Mutating a nanobody against a hemerythrin-like protein

The target was a hemerythrin-like domain-containing protein from Clostridia: MRAEFDETLVTGNEMIDGQHKELIDKINKLLDSCEVGNDKLTAIKTLDYLADYTDFHFGEEEKLQESISYPGIEQHKKEHEKLRRVVEELHEMLEEQEGPTEAFVAQVQENVINWLYNHIKGFDRSVAEYKNMRGNSEIL

The starting nanobody, numbered sequentially along its chain, was: QLQLVESGGGLVQAGGSMRLSCAASGSIDYSVLGWHRQAPGKQRELVAAIAPDGASYDDSVKGRFTISRDNTKNTVYLQMNSLKVEDTAVYYCARQLSGPRSRAYWGQGTQVTVSS

In silico complex, binder last:
């Protein structure tokens, strides 16, 4: 039900790992806002915090990729845009509904949590691997 | 245990071509792999790297070297064209794994000697 930061999500970059933990916290707070019969405004505010932090985090990741000339940055930006679209769809769901529904919660679990896990394991770890490979000439 | 085995090195005349291969003992899907080289008296340097979604090159080899991968054979290649005496070095294949502790895997190296 809730997202968890475990060792399978560790990239080895302290800034990125810390920001992923914060993203997970914000996702879980959004899910918490859905469980206790909270009103529509609480869910909207919590989703806004997640959206703002997501945009900040993607900007920081893209800056890192630019600084190391990561060759996959354009595909990585496309992956980030996919989540931005999901968040926009979640906003639309809350506007159309009288608060968070079971369908809204399912969207968060399927299309935010699963996206984040797959993105970290498949893309963010490769960025950290590339950065380390460029800087690591002493292991022979 | 992951193993990397290089092949293809040897002696070649300046202006010639050579292809190095690096066979991995396991899947290389989603991995970053690279070719490094170390000339006598110099520090090891990254020559080319390949990520799942792109490749990069040191300025000294751009346009002459091409890194590629065949995920079905778990193999990475370095095609070296227009070779120069300055390309003489031991070439190493490397793989970097992420996780709580970063870990690098290195092949044993293959000598490339470019004669004038």
């Amino acid at each position: 039900m809730r997202a968890e930061f475990d060792e399978t999500l560790v990239t080895g970059n302290e800034m990125i790992d810390g920001q992923h933990k914060e993203l997970i916290d914000k996702i879980n707070k959004l899910l918490d806002s859905c469980e206790v019969g909270n009103d529509k405004l609480t869910a909207i505010k919590t989703l806004d915090y997640l959206a703002d932090y997501t945009d900040f985090h993607f900007g920081e990741e893209e800056k890192l990729q630019e600084s190391i000339s990561y060759p996959g940055i354009e595909q990585h930006k496309k992956e980030h845009e996919k989540l931005r679209r999901v968040v926009e769809e979640l906003h639309e769901m809350l506007e159309e509904q009288e608060g968070p529904t079971e369908a809204f919660v399912a969207q968060v679990q399927e299309n935010v949590i699963n996206w984040l896990y797959n993105h970290i394991k498949g893309f963010d770890r490769s960025v950290a691997e590339y950065k380390n490979m460029r800087g690591n000439s002493e292991i022979l | 245990q992951l193993q990397l085995v290089e092949s293809g090195g040897g002696l070649v005349q300046a202006g010639g071509s050579m292809r190095l291969s690096c066979a991995a003992s396991g899947s290389i899907d989603y991995s970053v792999l690279g070719w490094h080289r170390q000339a006598p008296g110099k520090q090891r340097e990254l020559v080319a790297a390949i990520a799942p979604d792109g490749a990069s090159y040191d300025d000294s080899v751009k346009g002459r070297f091409t890194i590629s991968r065949d995920n079905t054979k778990n193999t990475v290649y370095l095609q070296m064209n227009s070779l120069k005496v300055e390309d003489t070095a031991v070439y190493y294949c490397a793989r970097q794994l992420s996780g709580p502790r970063s870990r690098a895997y290195w092949g044993q190296g293959t000598q490339v000697t470019v004669s004038s």

All structures and outcomes here came from computation, and none was measured in an experiment.

The first design changed the binder's glycine 54 to tyrosine and glutamine 96 to asparagine, and it ranked lower than the start. Gly54, in the CDR2 loop, had grazed target Pro71, while Gln96, in CDR3, had rested against target Glu129, Asn132 and Met133. The variant could not be placed reliably, so the cause stayed unclear.

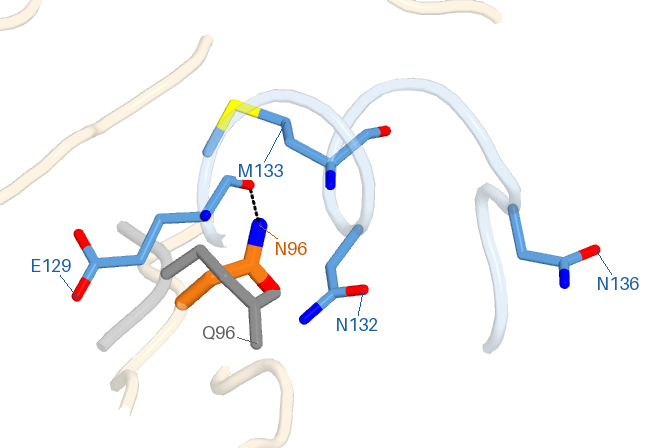
Glutamine 96 to asparagine, with the old side chain in gray, the new one in orange, and target Glu129, Asn132 and Met133 in blue. Here and below, any dashes link polar atoms that lie close in one sampled model; only those that persist from model to model count as bonds in the text.

Mutating alanine 55 to serine and glutamine 96 to threonine left computed binding about level. Ser55 brushed target Pro71 just as alanine had. Thr96 stayed against target Asn132 and Met133 but exchanged packing on Glu129 for a hydrogen bond to its backbone, perhaps an even trade. Neither mutation was kept.

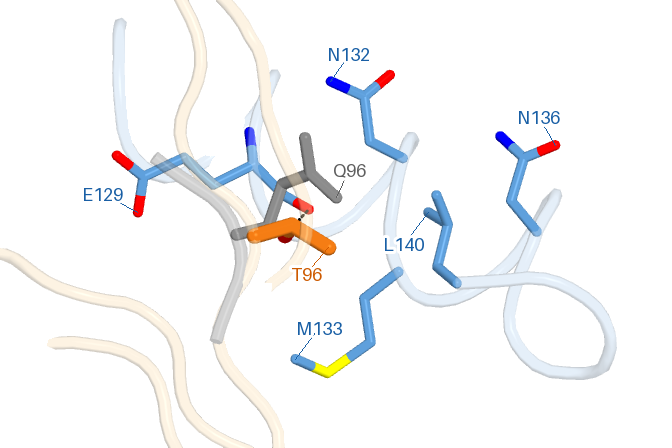
Glutamine 96 to threonine, beside target Glu129, Asn132 and Met133.

With alanine 49 to asparagine, alanine 55 to leucine and glycine 99 to tyrosine, computed binding went down. Binder Ala49 had sat against target Tyr130, and the other two had made only glancing contacts. All three residues grew, so crowding was plausible, but there was no dependable structure to check.

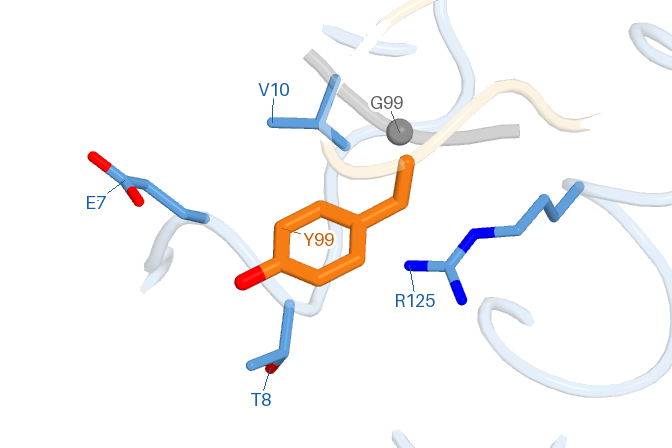
Glycine 99 to tyrosine, near target Glu7, Val10 and Arg125.

A CDR3 design, leucine 97 to isoleucine with serine 98 to arginine, also ranked lower. Leu97 had hardly reached the target, but Ser98 had hydrogen-bonded to target Arg125 and Glu129. A long, positive side chain may have been unwelcome beside Arg125, although the new geometry was uncertain.

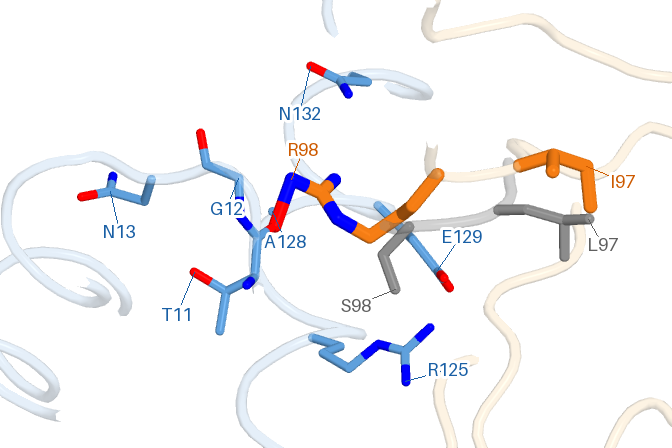
Serine 98 to arginine and leucine 97 to isoleucine, with target Arg125 and Glu129.

In CDR1, changing leucine 33 to glycine and glycine 34 to methionine sent computed binding down. Both original residues had only skimmed target Met133, and no clear binding mode emerged, so the contacts did not explain the drop.

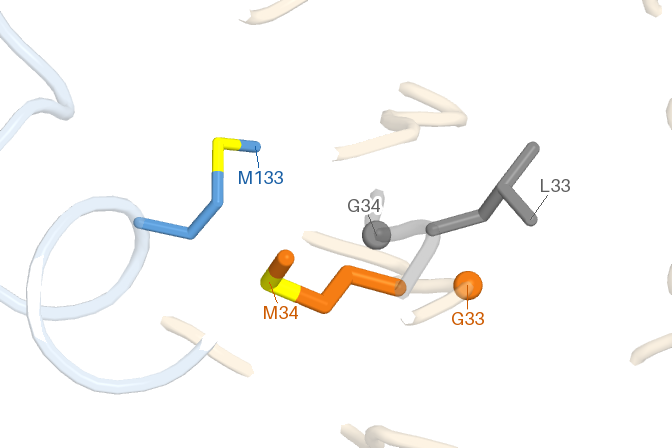
Glycine 34 to methionine and leucine 33 to glycine, beside target Met133.

Valine 32 to methionine, paired with serine 56 to glutamate, ranked below the start. Val32 in CDR1 had nestled among target Ser126, Glu129, Tyr130 and Met133, and Ser56 in CDR2 had hydrogen-bonded to that same tyrosine. Longer side chains may not have fitted so close to the target helix, but the model was too uncertain to tell.

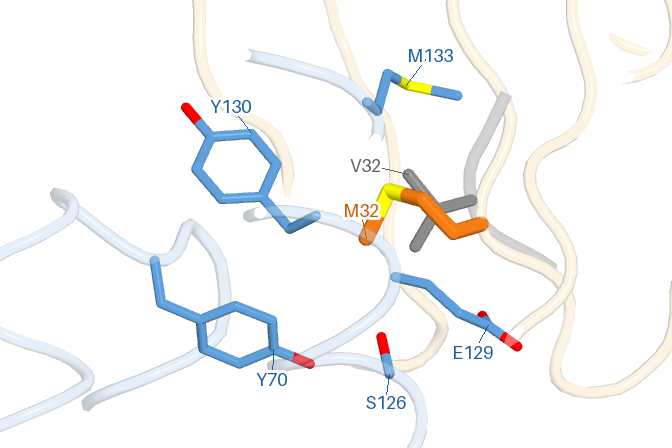
Valine 32 to methionine, among target Ser126, Glu129, Tyr130 and Met133.

On its own, glutamine 96 to valine ranked higher and became the best design so far. Valine lay against target Glu129, Asn132 and Met133, as glutamine had, and binder Ala104 gained contact with target Leu140. A compact, nonpolar side chain probably suited the methionine and the carbon portions of its neighbors better than a flexible amide did.

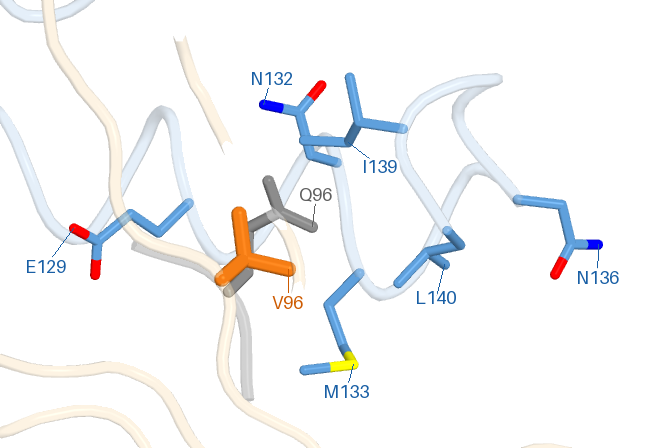
Glutamine 96 to valine, with target Glu129, Asn132, Met133 and Leu140.

Adding serine 102 to proline made little difference to the ranking. In CDR3, proline settled against target Ile139, which serine had only brushed, and binder Gly99 formed a backbone hydrogen bond with target Thr11. The extra contacts brought no clear benefit, and serine stayed.

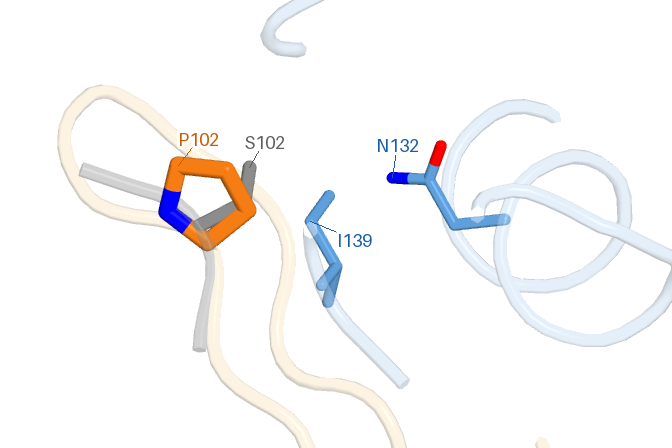
Serine 102 to proline, beside target Asn132 and Ile139.

When valine 96 was mutated to alanine, computed binding went down sharply. Alanine still reached target Met133 but no longer Glu129 or Asn132, and binder Ser98 lost its hydrogen bonds to target Glu129. Valine's two methyl groups apparently filled space that helped seat CDR3 on the helix.

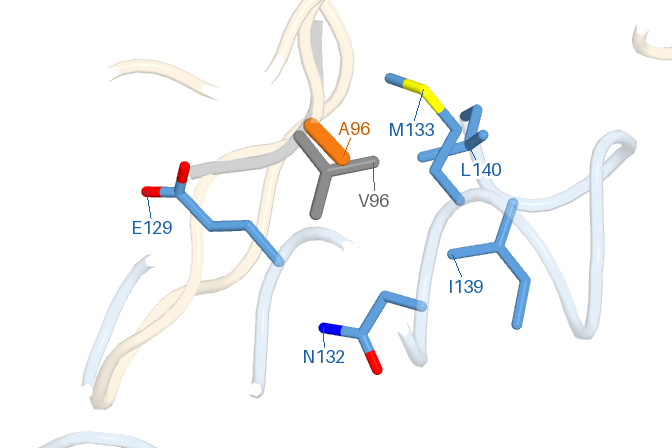
Valine 96 to alanine, facing target Glu129, Asn132 and Met133.

Aspartate 53 to phenylalanine and glycine 99 to threonine together ranked higher than the Val96 design, and both were carried forward. In CDR2, Phe53 gave up aspartate's hydrogen bond to target Tyr70 while staying against Gln75 and Phe123. Thr99 leaned on target Val10, which glycine had scarcely met, and binder Ser98 traded its side-chain bond with target Glu129 for one to the Thr11 backbone. Better nonpolar contact at either site could have been responsible.

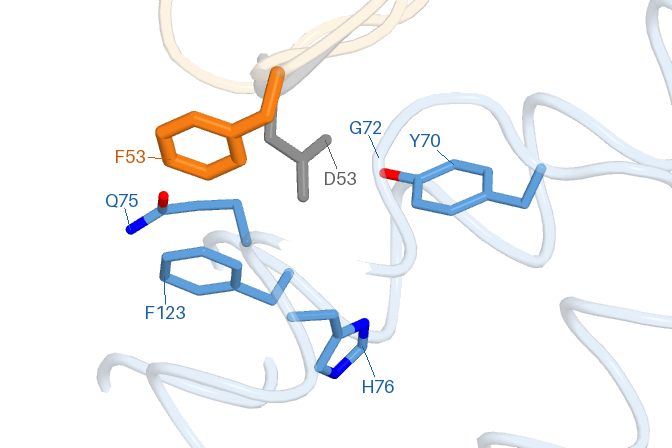
Aspartate 53 to phenylalanine, near target Tyr70, Gln75 and Phe123.

The next design, alanine 51 to serine with phenylalanine 53 to arginine, ranked far lower than the best design so far. Ala51 had rested on target Tyr70, and Phe53 on target Gln75 and Phe123. A hydroxyl and a charge may have suited this largely aromatic patch poorly, though the variant's placement was unreliable.

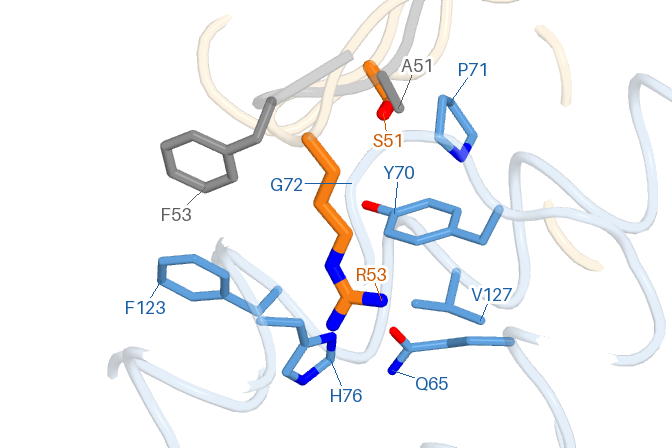
Phenylalanine 53 to arginine and alanine 51 to serine, laid onto the earlier design's pose near target Tyr70 and Phe123.

Combining valine 32 to phenylalanine, alanine 51 to serine and alanine 104 to glycine drove computed binding far down. These changes put a large ring in Val32's place on the target helix, added polarity beside target Tyr70, and removed the methyl that had met target Ile139 and Leu140. No trustworthy complex was predicted, and any of the three could have contributed.

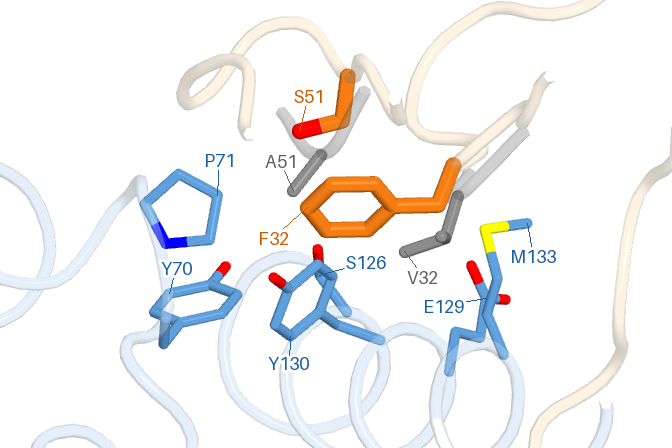
Valine 32 to phenylalanine and alanine 51 to serine, with target Tyr70, Tyr130 and Met133.

The single mutation leucine 97 to asparagine ranked lower. Both residues only grazed target Glu129, but their neighbors suffered: binder Val96 slipped off Glu129, and binder Ser98 lost its backbone bond to that residue and its packing against target Arg125. Leucine may therefore have helped shape the loop.

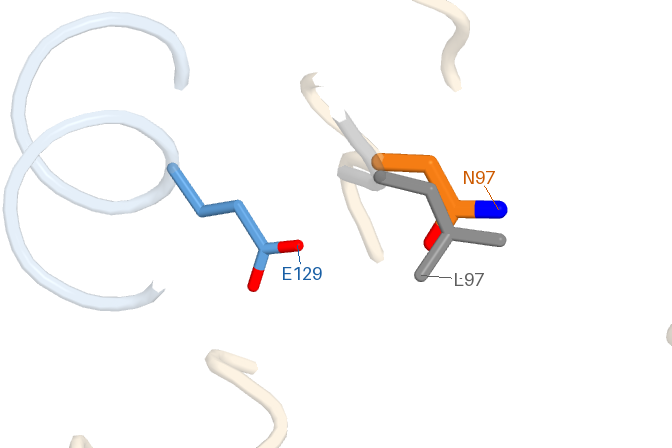
Leucine 97 to asparagine, near target Glu129.

After alanine 94 to leucine and serine 98 to histidine, computed binding went down. Leu94 made fuller contact with target Met133, His98 kept the bond to target Thr11, and binder Arg95 gained a salt bridge to target Glu129. However, binder His36, Val96 and Ser102 lost contact with target Met133, Glu129 and Ile139, respectively. The larger residues seemed to disturb more useful packing than they supplied.

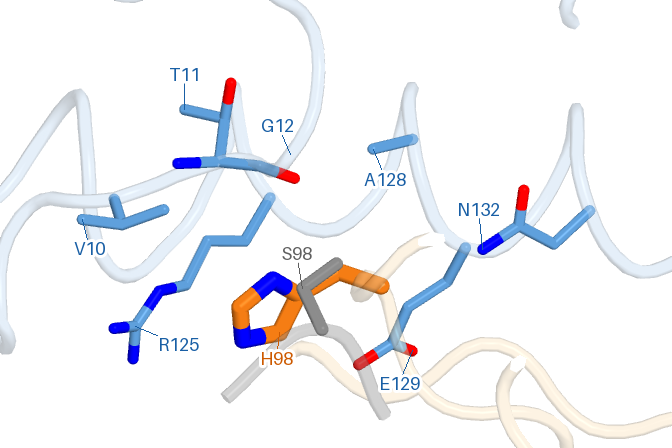
Serine 98 to histidine, among target Thr11, Arg125, Glu129 and Asn132.

A design carrying valine 32 to tyrosine and leucine 97 to phenylalanine ranked far lower and had no well-defined position on the target. Like the other replacements for Val32, tyrosine added bulk against the target helix around Tyr130. That suggested a tight space, although none of those replacements was tested alone.

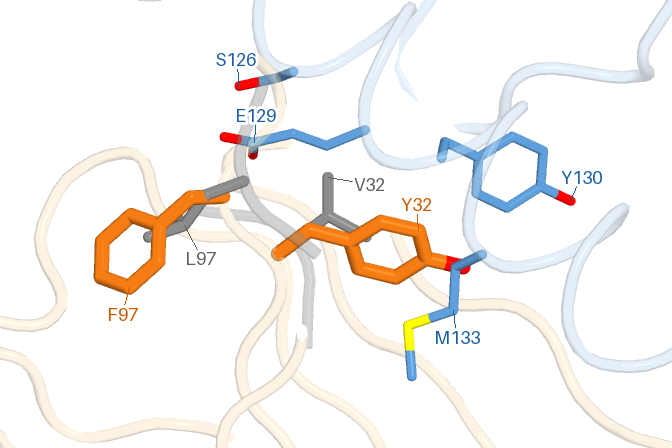
Valine 32 to tyrosine and leucine 97 to phenylalanine, with target Ser126, Glu129, Tyr130 and Met133.

With serine 31 to alanine, phenylalanine 53 to glycine and serine 102 to proline, computed binding went up, and all three were kept. Ala31 made no lasting contact, and Gly53 gave up phenylalanine's packing, but binder Tyr30 and Pro52 now met target Phe123. Pro102 lay against target Asn132 as well as Ile139. Removing the ring may have let nearby residues close in while proline stiffened CDR3. No single mutation could be credited, and proline alone had earlier changed little.

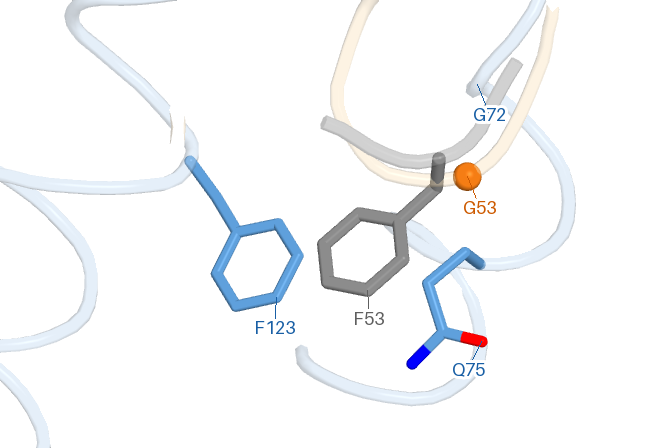
Phenylalanine 53 to glycine, near target Gly72, Gln75 and Phe123.

Mutating glycine 34 to valine, glycine 53 to serine and proline 102 to tryptophan gave a design that ranked far lower. Each new side chain found partners: Val34 met target Met133, Ser53 met target Gln75, and Trp102 spread over target Gly12, Ala128, Glu129 and Asn132. Yet binder Tyr30 lost target Phe123, and binder Val32 lost target Glu129 and Met133. The added bulk may have displaced CDR1.

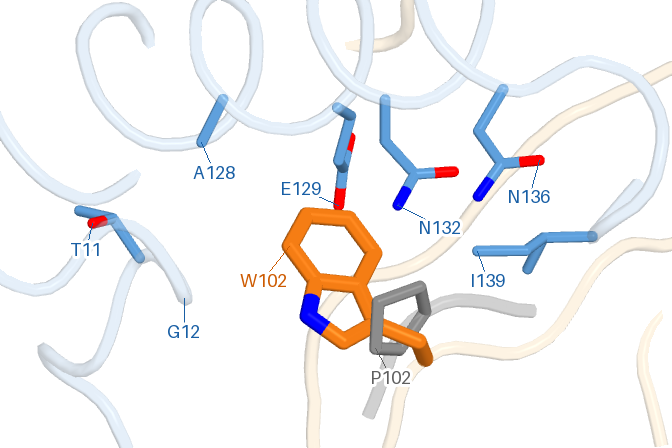
Proline 102 to tryptophan, among target Gly12, Ala128, Glu129 and Asn132.

The best design overall carried Ala31, Gly53, Val96, Thr99 and Pro102. It ranked far higher than the start and had a confidently predicted interface.

Its sequence was: QLQLVESGGGLVQAGGSMRLSCAASGSIDYAVLGWHRQAPGKQRELVAAIAPGGASYDDSVKGRFTISRDNTKNTVYLQMNSLKVEDTAVYYCARVLSTPRPRAYWGQGTQVTVSS

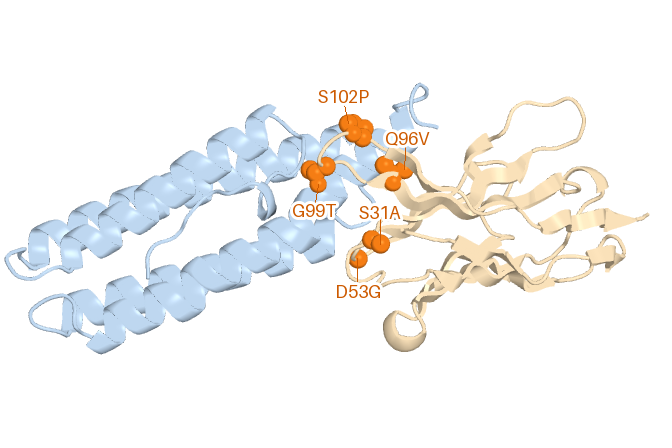
The whole final complex, with the target in pale blue, the binder in pale orange, and side chains that differ from the start as orange spheres.

The predictions favored compact side chains along the target helix from Gly122 to Met133. Valines at binder positions 32 and 96 covered target Glu129 and Met133, with binder Leu46 also on the methionine. Small residues suited the target's aromatic rings: binder Ala49 and the hydrogen-bonding Ser56 at Tyr130, and binder Ala51 at Tyr70. Binder Tyr30 and Pro52 shared target Phe123. In CDR3, the small hydroxyl-bearing Ser98 and Thr99 met the target loop at Val10 and Thr11, Pro102 covered target Asn132 and Ile139, and Leu97 seemed to support its neighbors.

The predictions argued against shrinking binder position 96 to alanine or putting asparagine at 97. Less certainly, because the mutations came in groups, they disfavored bulk at 32, 34 and 98 and polar residues at 49 and 51. New contacts tended not to pay when large side chains made them at the expense of close packing along the helix.